# Designing a minibinder for a MobA-like NTP transferase domain

The target is a MobA-like NTP transferase domain-containing protein from Desulfurococcaceae.

Target sequence: MIPCIVTAAGLSRRFEGNKLLFKYHDRPLIAQTINNIAESKKIGKIIVVTGYMNKEIEDAVIKYVRDERLVFVYNPSYQEGMSSSVKKGVEALISKKERIDGVMVNPGDAAWIHPFIYDLVVDVFYRHRPVIAVASYNGRRGHPIIFSSSLISDLASIDESTRGLKKVLEKYSNSILQIETRYPGVILDFDSYLDYIRVKNALMR

Starting binder: MDDDYYVIRVRGFDRKLRLSDVEAYDLDDNPLPELISVSDDNAVLIPRESLDKIFKVVVPESNTVFVLR

A model of the two together, with the target as the first chain:
Amino acid sequence: MIPCIVTAAGLSRRFEGNKLLFKYHDRPLIAQTINNIAESKKIGKIIVVTGYMNKEIEDAVIKYVRDERLVFVYNPSYQEGMSSSVKKGVEALISKKERIDGVMVNPGDAAWIHPFIYDLVVDVFYRHRPVIAVASYNGRRGHPIIFSSSLISDLASIDESTRGLKKVLEKYSNSILQIETRYPGVILDFDSYLDYIRVKNALMR
Amino acid sequence: MDDDYYVIRVRGFDRKLRLSDVEAYDLDDNPLPELISVSDDNAVLIPRESLDKIFKVVVPESNTVFVLR
């Protein structure tokens, strides 16, 4: 079984307030991300790690998404960066002593990943049994990422002072299975959206 | 360029790609080697009429799976 850790704890450097609450179409960005994951058939628990404006984030999610797999975890160390949130999500998994085959990680602002991509990445992970699997588009790595359960202790030991999650990726760099998809959404996030809007507005003047 | 083919560009391959470096499979993991070919410029070529039969193309040496669904 593969739970998904959604990192929804960070500060929004390029946006006033919290970017995950930005209304995209008819719902907050975080709700779109969680809804896409919740439409998956092959993901176990969905662990939403919150921090900055955690109550507002949780309320936004539960207003738009009803799924029994949802679990909210508060990371009081959220100012230390995304690696601390991944660590917090992994600690929650270990404390429950659930048997897992891997851990999926998806940022809360990676809102353009079609539900079938989550199931596809899980499926390819099980078929190939890599140490790490990463979705990509046009050779660019994006999300989701699945870490094999063999890496749980590495993930539980990450620290931003030692470059955190990047160090794990570098340690296993020759063992990363790249899952090249036809869908650019795997490499998009809120910063990509902001950059697109800036260019579009300049061209439409 | 050629509307008859779907083209997969294999990046980071430091030599000429050979057909033996590439594997194609359907959804049931049955191999479909007859449905692909390899170009001189390190591309995997799939006739468009065969595209819906192939689930993935695997390049083991570059640790990459191209998913076609």
């Amino acid at each position: 079984m593969i739970p998904c850790i959604v990192t929804a704890a960070g500060l929004s450097r390029r946006f006033e307030g919290n970017k995950l609450l930005f209304k995209y179409h008819d719902r907050p960005l975080i709700a779109q991300t969680i809804n896409n994951i919740a439409e998956s058939k092959k993901i176990g628990k969905i662990i939403v790690v919150t921090g900055y404006m955690n109550k507002e984030i949780e309320d936004a999610v539960i207003k738009y998404v009803r799924d029994e797999r949802l679990v909210f975890v508060y990371n009081p160390s959220y100012q230390e960066g995304m690696s601390s949130s991944v660590k917090k999500g992994v600690e929650a998994l270990i404390s429950k002593k659930e048997r897992i085959d891997g851990v999926m990680v998806n940022p809360g602002d990676a809102a353009w990943i079609h539900p079938f991509i989550y199931d596809l990445v899980v499926d390819v992970f099980y078929r190939h049994r890599p140490v790490i699997a990463v979705a990509s588009y046009n050779g660019r790595r994006g999300h989701p990422i699945i870490f094999s359960s063999s890496l749980i202790s590495d993930l539980a030991s990450i620290d931003e002072s030692t470059r955190g999650l990047k160090k794990v990726l570098e340690k296993y760099s020759n063992s990363i299975l790249q899952i090249e998809t036809r869908y650019p959404g795997v490499i998009l996030d809120f910063d990509s959206y902001l950059d697109y809007i800036r260019v579009k507005n300049a061209l439409m003047r | 360029m050629d509307d008859d083919y779907y083209v997969i560009r294999v990046r980071g391959f430091d030599r000429k790609l050979r057909l033996s470096d590439v594997e194609a499979y359907d959804l049931d993991d049955n191999p479909l080697p007859e449905l692909i070919s390899v170009s001189d410029d390190n591309a995997v070529l799939i006739p468009r009429e065969s595209l819906d039969k192939i689930f993935k193309v695997v390049v083991p040496e570059s640790n990459t799976v191209f998913v076609l669904r």

All structures and outcomes here are computed rather than measured, so every verdict on binding is a prediction about the interface.

## Design 1: F66S

What happens when F66, in the binder's last strand, shrinks to serine?

The design ranks level with its parent, the starting binder, and the swap is dropped. Serine lies against target E180 just as phenylalanine does, which suggests that this contact does not need a ring.

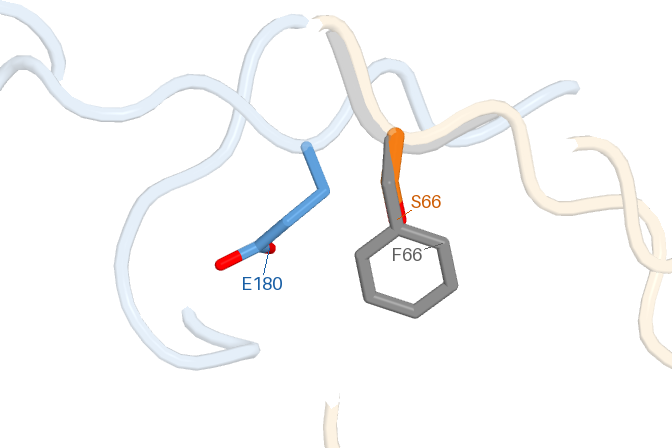
F66S beside target E180, with the old side chain in gray, the new one in orange and target residues in blue. The close-ups each come from a single predicted structure, whose polar contacts are dashed; a bond that most other predictions lack is treated as absent in the text.

## Design 2: L51F, N63G, V67A

How does the binder fare with L51F in its helix and N63G and V67A in its last strand?

It ranks worse, and the parent stays. No reliable bound arrangement is predicted, so only the old contacts offer clues. Binder L51 has no lasting contact, but N63 and V67 form backbone hydrogen bonds with target Q178 and E180, pairing strand with strand. N63 also bonds to the backbone of target N174, and V67 rests on target L120. Glycine and alanine may loosen this pairing, though no single swap can be blamed.

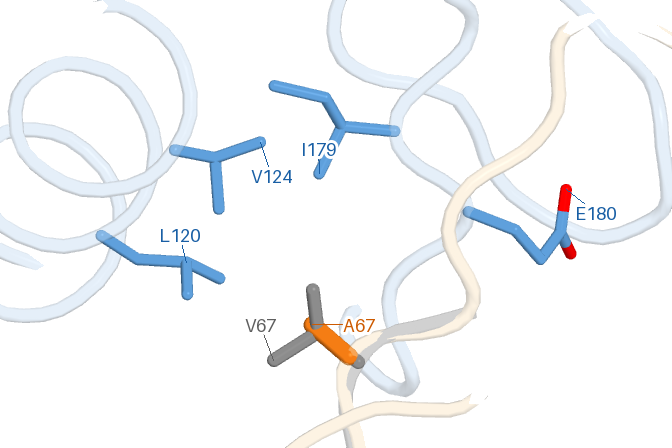
V67A with target L120, V124, I179 and E180.

## Design 3: D29Q, K56E, F66Y

What comes of combining D29Q in a loop, K56E in the fifth strand and F66Y in the last?

This design scores above the parent and replaces it. Binder K56 puts a positive charge near target R127, whereas E56 forms a salt bridge with it and keeps the hydrogen bond to target H128. Binder Q29 gives up the aspartate's salt bridge but still touches R127, and Y66 stays against target E180. Turning repulsion into attraction is a plausible source of the gain, but the swaps are only tested together.

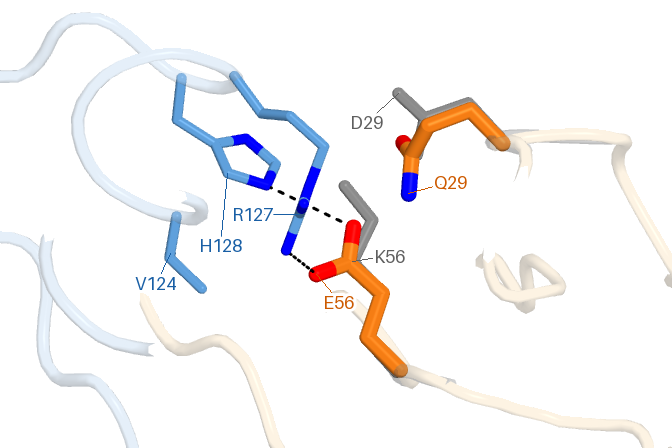
K56E and D29Q with target V124, R127 and H128.

## Design 4: R11H

Does it matter whether binder loop position 11 holds arginine or histidine?

With histidine the design ranks better, and it becomes the parent. R11 touches target N138, while H11 meets both N138 and G139. A compact, mostly neutral ring may suit this target loop better than a long, charged chain. The added contact is not a full explanation, since arginine also reaches G139 in design 1 without benefit.

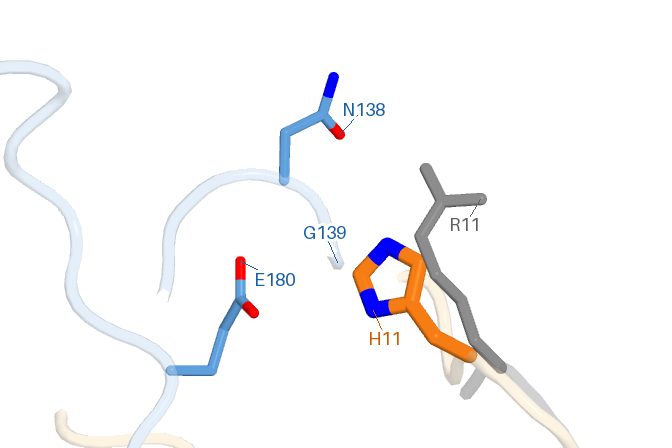
R11H with target N138, G139 and E180.

## Design 5: H11R, V67L, L68M

Where does the binder land if H11R restores the arginine while V67L and L68M alter the chain's end?

It scores below the parent, and none of the swaps is kept. Binder R11 still meets target N138 and G139, and M68 retains the backbone hydrogen bond to target R182. Binder L67 reaches beyond target L120 to V124 and I179. However, binder D26 and L27 lose their backbone hydrogen bonds to target R127, and binder F55 leaves target V124. The larger residue at 67 may displace its neighbors, and undoing R11H may also cost something.

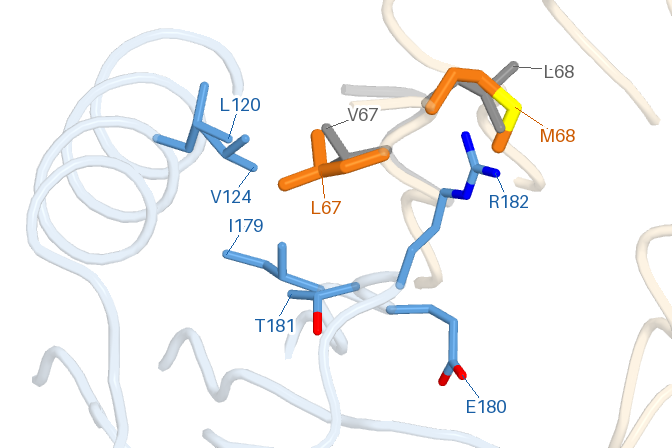
V67L and L68M with target L120, V124, I179, E180, T181 and R182.

## Design 6: Y6N, E56Q, Y66F

What is the effect of Y6N in the first strand, together with E56Q and Y66F?

The design ranks far worse and is set aside. Binder Y6 lies against target R182, which the shorter N6 only grazes. Neutral Q56 loses the salt bridge to target R127 and the hydrogen bond to H128, and binder D26 and L27 also let go of R127. Binder F66 still touches target E180. Weaker contact with both target arginines probably matters, but the individual costs cannot be separated.

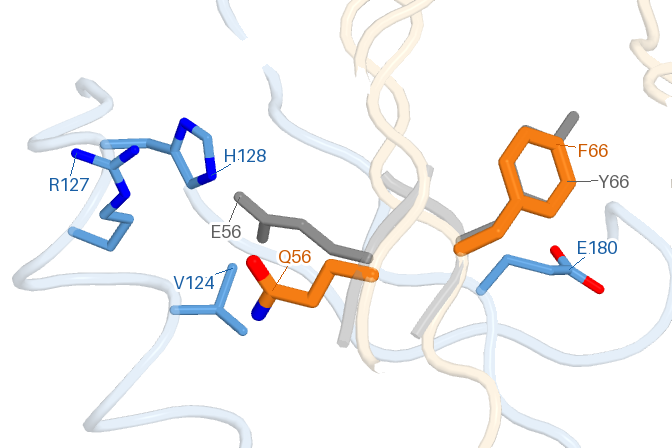
E56Q and Y66F with target V124, R127, H128 and E180.

## Design 7: V67L

What does V67L do by itself?

It scores far below the parent, so valine stays. Leucine keeps the backbone pairing with target E180 and adds V124 and I179 to the contact with L120. As in design 5, binder D26 and L27 lose target R127, and binder F55 loses target V124. This swap alone is therefore enough to cause those losses. Leucine seems to gain local contact by shifting the rest of the binder out of position.

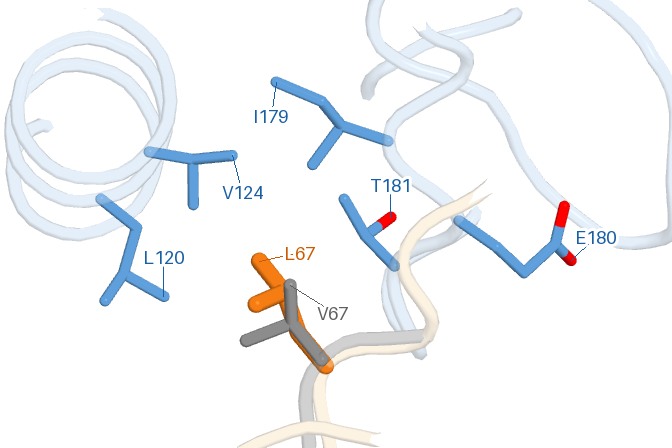
V67L with target L120, V124, I179, E180 and T181.

## Design 8: T64K

How does a lysine in place of T64, in the last strand, change the ranking?

The ranking hardly moves, and the parent is retained. Both residues lie against target Q178. Binder V58 gains contact with target H128, while binder H11 loses target N138 and binder N63 loses target I176 and L177. The new charge finds no salt bridge, and the contacts rearrange without net benefit.

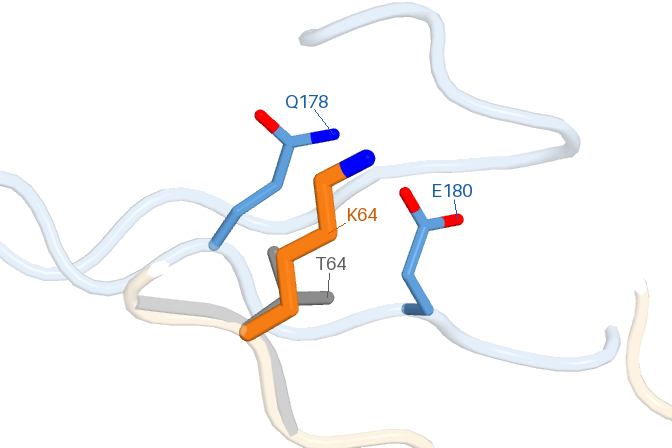
T64K with target Q178 and E180.

## Design 9: D26Y, E56F, Y66F

What follows from placing aromatic residues with D26Y in a loop and E56F and Y66F in the strands?

The result ranks far worse, leaving the parent in place. Binder F56 settles against hydrophobic target L120 and V124 but cannot make the glutamate's bonds to R127 and H128. Binder Y26 loses the backbone hydrogen bond to R127, Q29 drifts from that arginine, and H11 leaves the target loop. Binder F66 remains on target E180. Hydrophobic contact appears to be a poor trade for the polar network, although E56F is not tested alone.

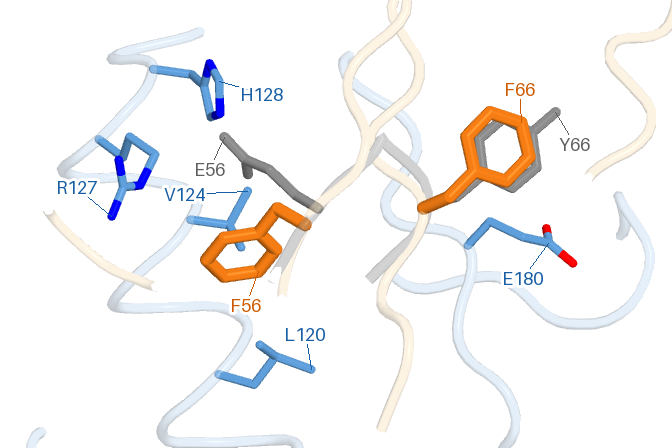
E56F and Y66F with target L120, V124, R127, H128 and E180.

## Design 10: S39T

What does adding a methyl group through S39T, in the third strand, achieve?

The design scores above the parent and takes its place. Neither residue makes a persistent contact with the target, so the contacts do not explain the gain. Threonine generally favors strands and might steady the binder's fold.

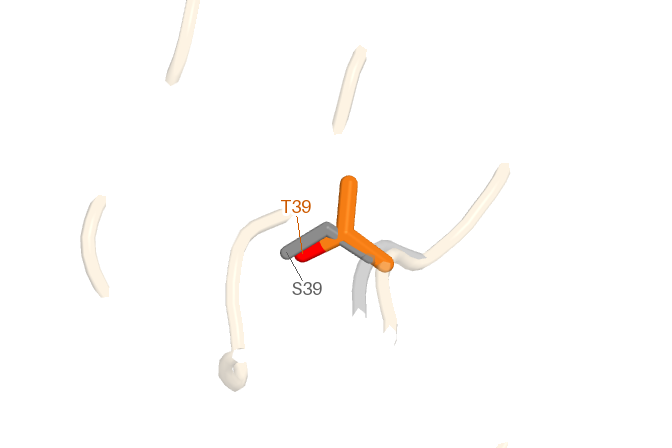
S39T, with no target residue near enough to be drawn.

## Design 11: T64R

How does arginine fare at binder position 64?

It scores on a par with the parent, which keeps its threonine. Binder R64 holds the contact with target Q178 and adds a salt bridge to E180. Meanwhile binder N63 moves its hydrogen bond from the backbone of target I176 to that of N174 and loses L177. The bridge may be offset by this shift, or may be worth little against competing water.

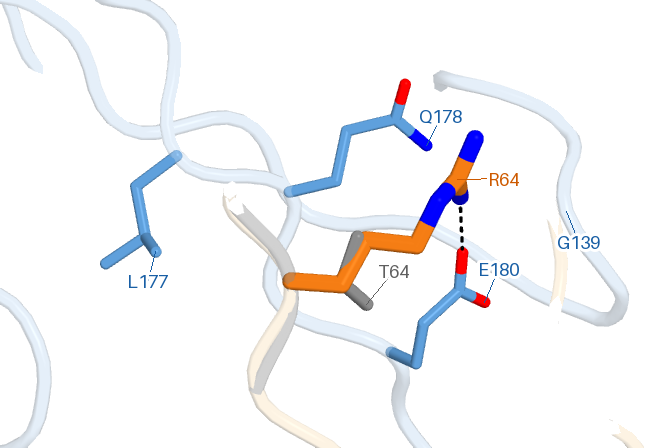
T64R with target G139, L177, Q178 and E180.

## Design 12: V67D

What if V67D brings a negative charge into the last strand?

The design falls far below the parent and is discarded. Binder D67 forms a salt bridge with target R127, but it sits against hydrophobic L120 and V124 and loses the backbone pairing with E180. Binder D26 and L27 release R127, and binder F55 leaves target L120. The bridge probably cannot repay the cost of a charge in this oily patch and a disrupted strand pairing.

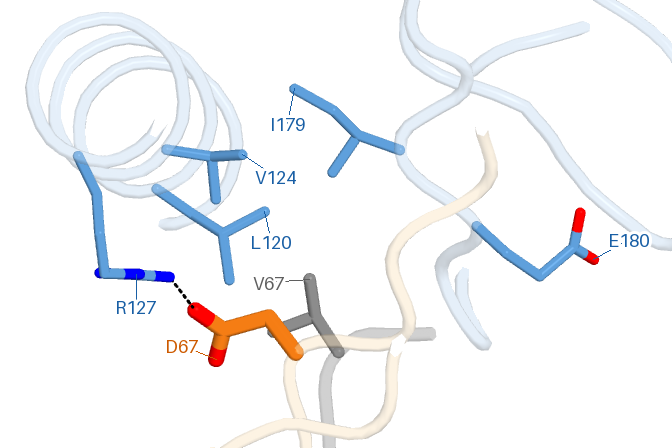
V67D with target L120, V124, R127, I179 and E180.

## Design 13: L27I

Does the binder respond when loop residue L27 becomes its isomer, isoleucine?

It ranks neither better nor worse, and leucine stays. Both residues hydrogen-bond to target R127 through their backbone, which likely explains why a modest change in side-chain shape is tolerated.

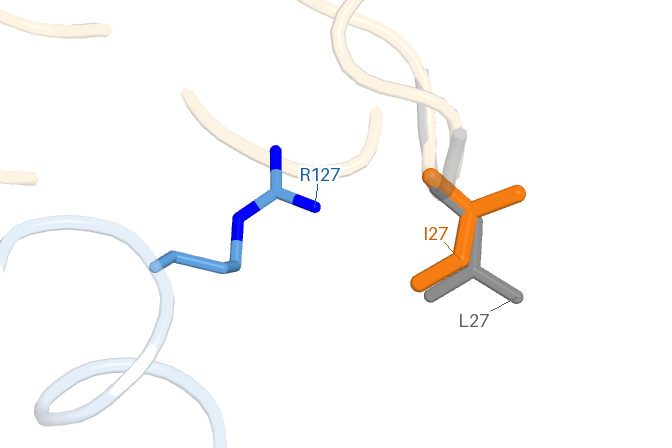
L27I with target R127.

## Design 14: L68D

What is the result of L68D, in the binder's short tail?

This design ranks far worse, so the swap is rejected. Aspartate might be expected to attract target R182, yet D68 has no lasting target contact and loses leucine's backbone hydrogen bond to that arginine. Methionine preserves the bond in design 5, so a hydrophobic side chain may help hold the backbone in place.

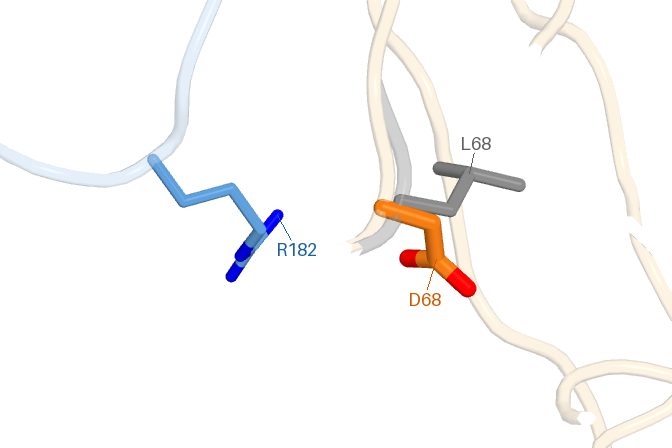
L68D with target R182.

## Design 15: V67S

How does a small, uncharged polar residue do at position 67?

V67S scores far below the parent and is not kept. Serine still touches target L120, but the backbone pairing with E180 disappears. Binder D26 and L27 again lose target R127, and binder F55 loses L120. With leucine, aspartate and serine all ranking far worse, the site appears to need valine's compact, branched shape as well as its hydrophobicity.

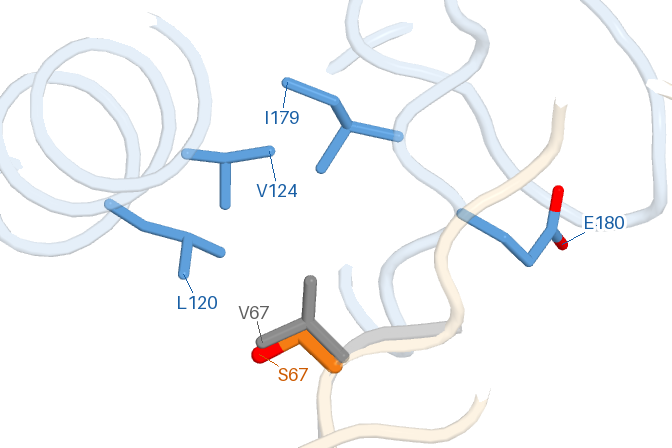
V67S with target L120, V124, I179 and E180.

## Design 16: R69H

What happens when the binder's terminal R69 becomes histidine?

The design ranks far worse, and the parent stands. Arginine only brushes target F116, R182 and Y183, and histidine still brushes F116 and Y183. So small a change in contacts does not account for so large a drop.

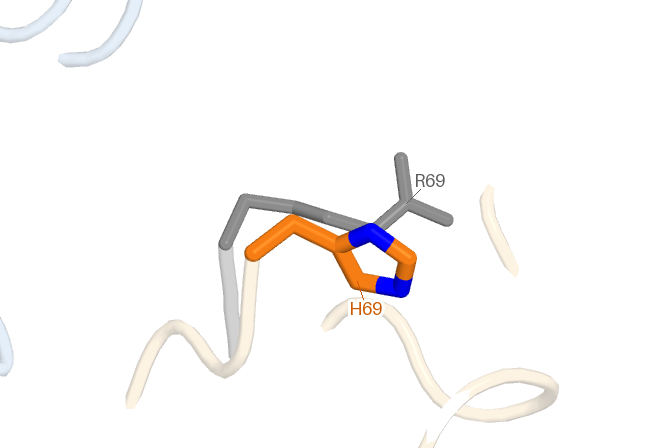
R69H, with no target residue near enough to be drawn.

## The best design

Design 10 is the best overall. It carries R11H, D29Q, S39T, K56E and F66Y, ranks far better than the starting binder, and has a confidently predicted interface.

Final binder: MDDDYYVIRVHGFDRKLRLSDVEAYDLDQNPLPELISVTDDNAVLIPRESLDKIFEVVVPESNTVYVLR

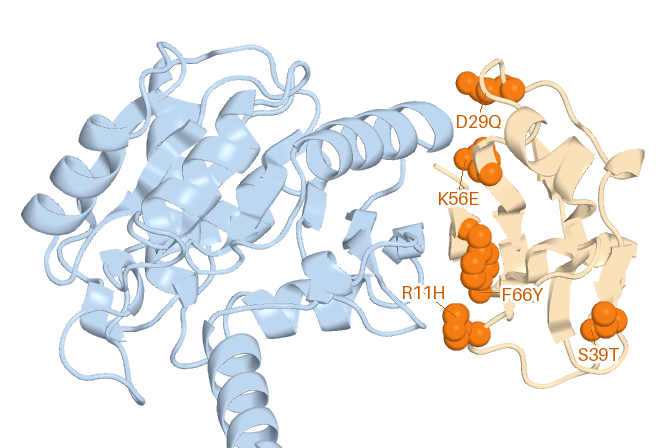
The final complex, with the target in pale blue, the binder in pale orange and side chains that differ from the start as orange spheres.

## What this target wants from a binder

The predictions favor a binder strand paired with target Q178 and E180 through the backbones of N63, V65 and V67. Binder V67 and F55 supply hydrophobic contact with target L120, and F55 extends it to V124. Valine is preferred at 67 over the larger, polar and charged replacements tried. Positions 64 and 66 look more permissive.

Around target R127 and H128, the favored arrangement is a glutamate at binder 56, with backbone hydrogen bonds to R127 from binder 26 and 27. Designs with lysine, glutamine or phenylalanine at 56 rank worse, though always alongside other swaps. At the edges, the predictions favor binder H11 against target N138 and G139, and binder Y6 and a hydrophobic residue at 68 near target R182. They also favor binder T39 and R69, for reasons the contacts leave open.

The predictions argue against aspartate at 67 or 68, and against gaining a salt bridge or extra hydrophobic contact at the expense of the strand pairing or the bonds to target R127.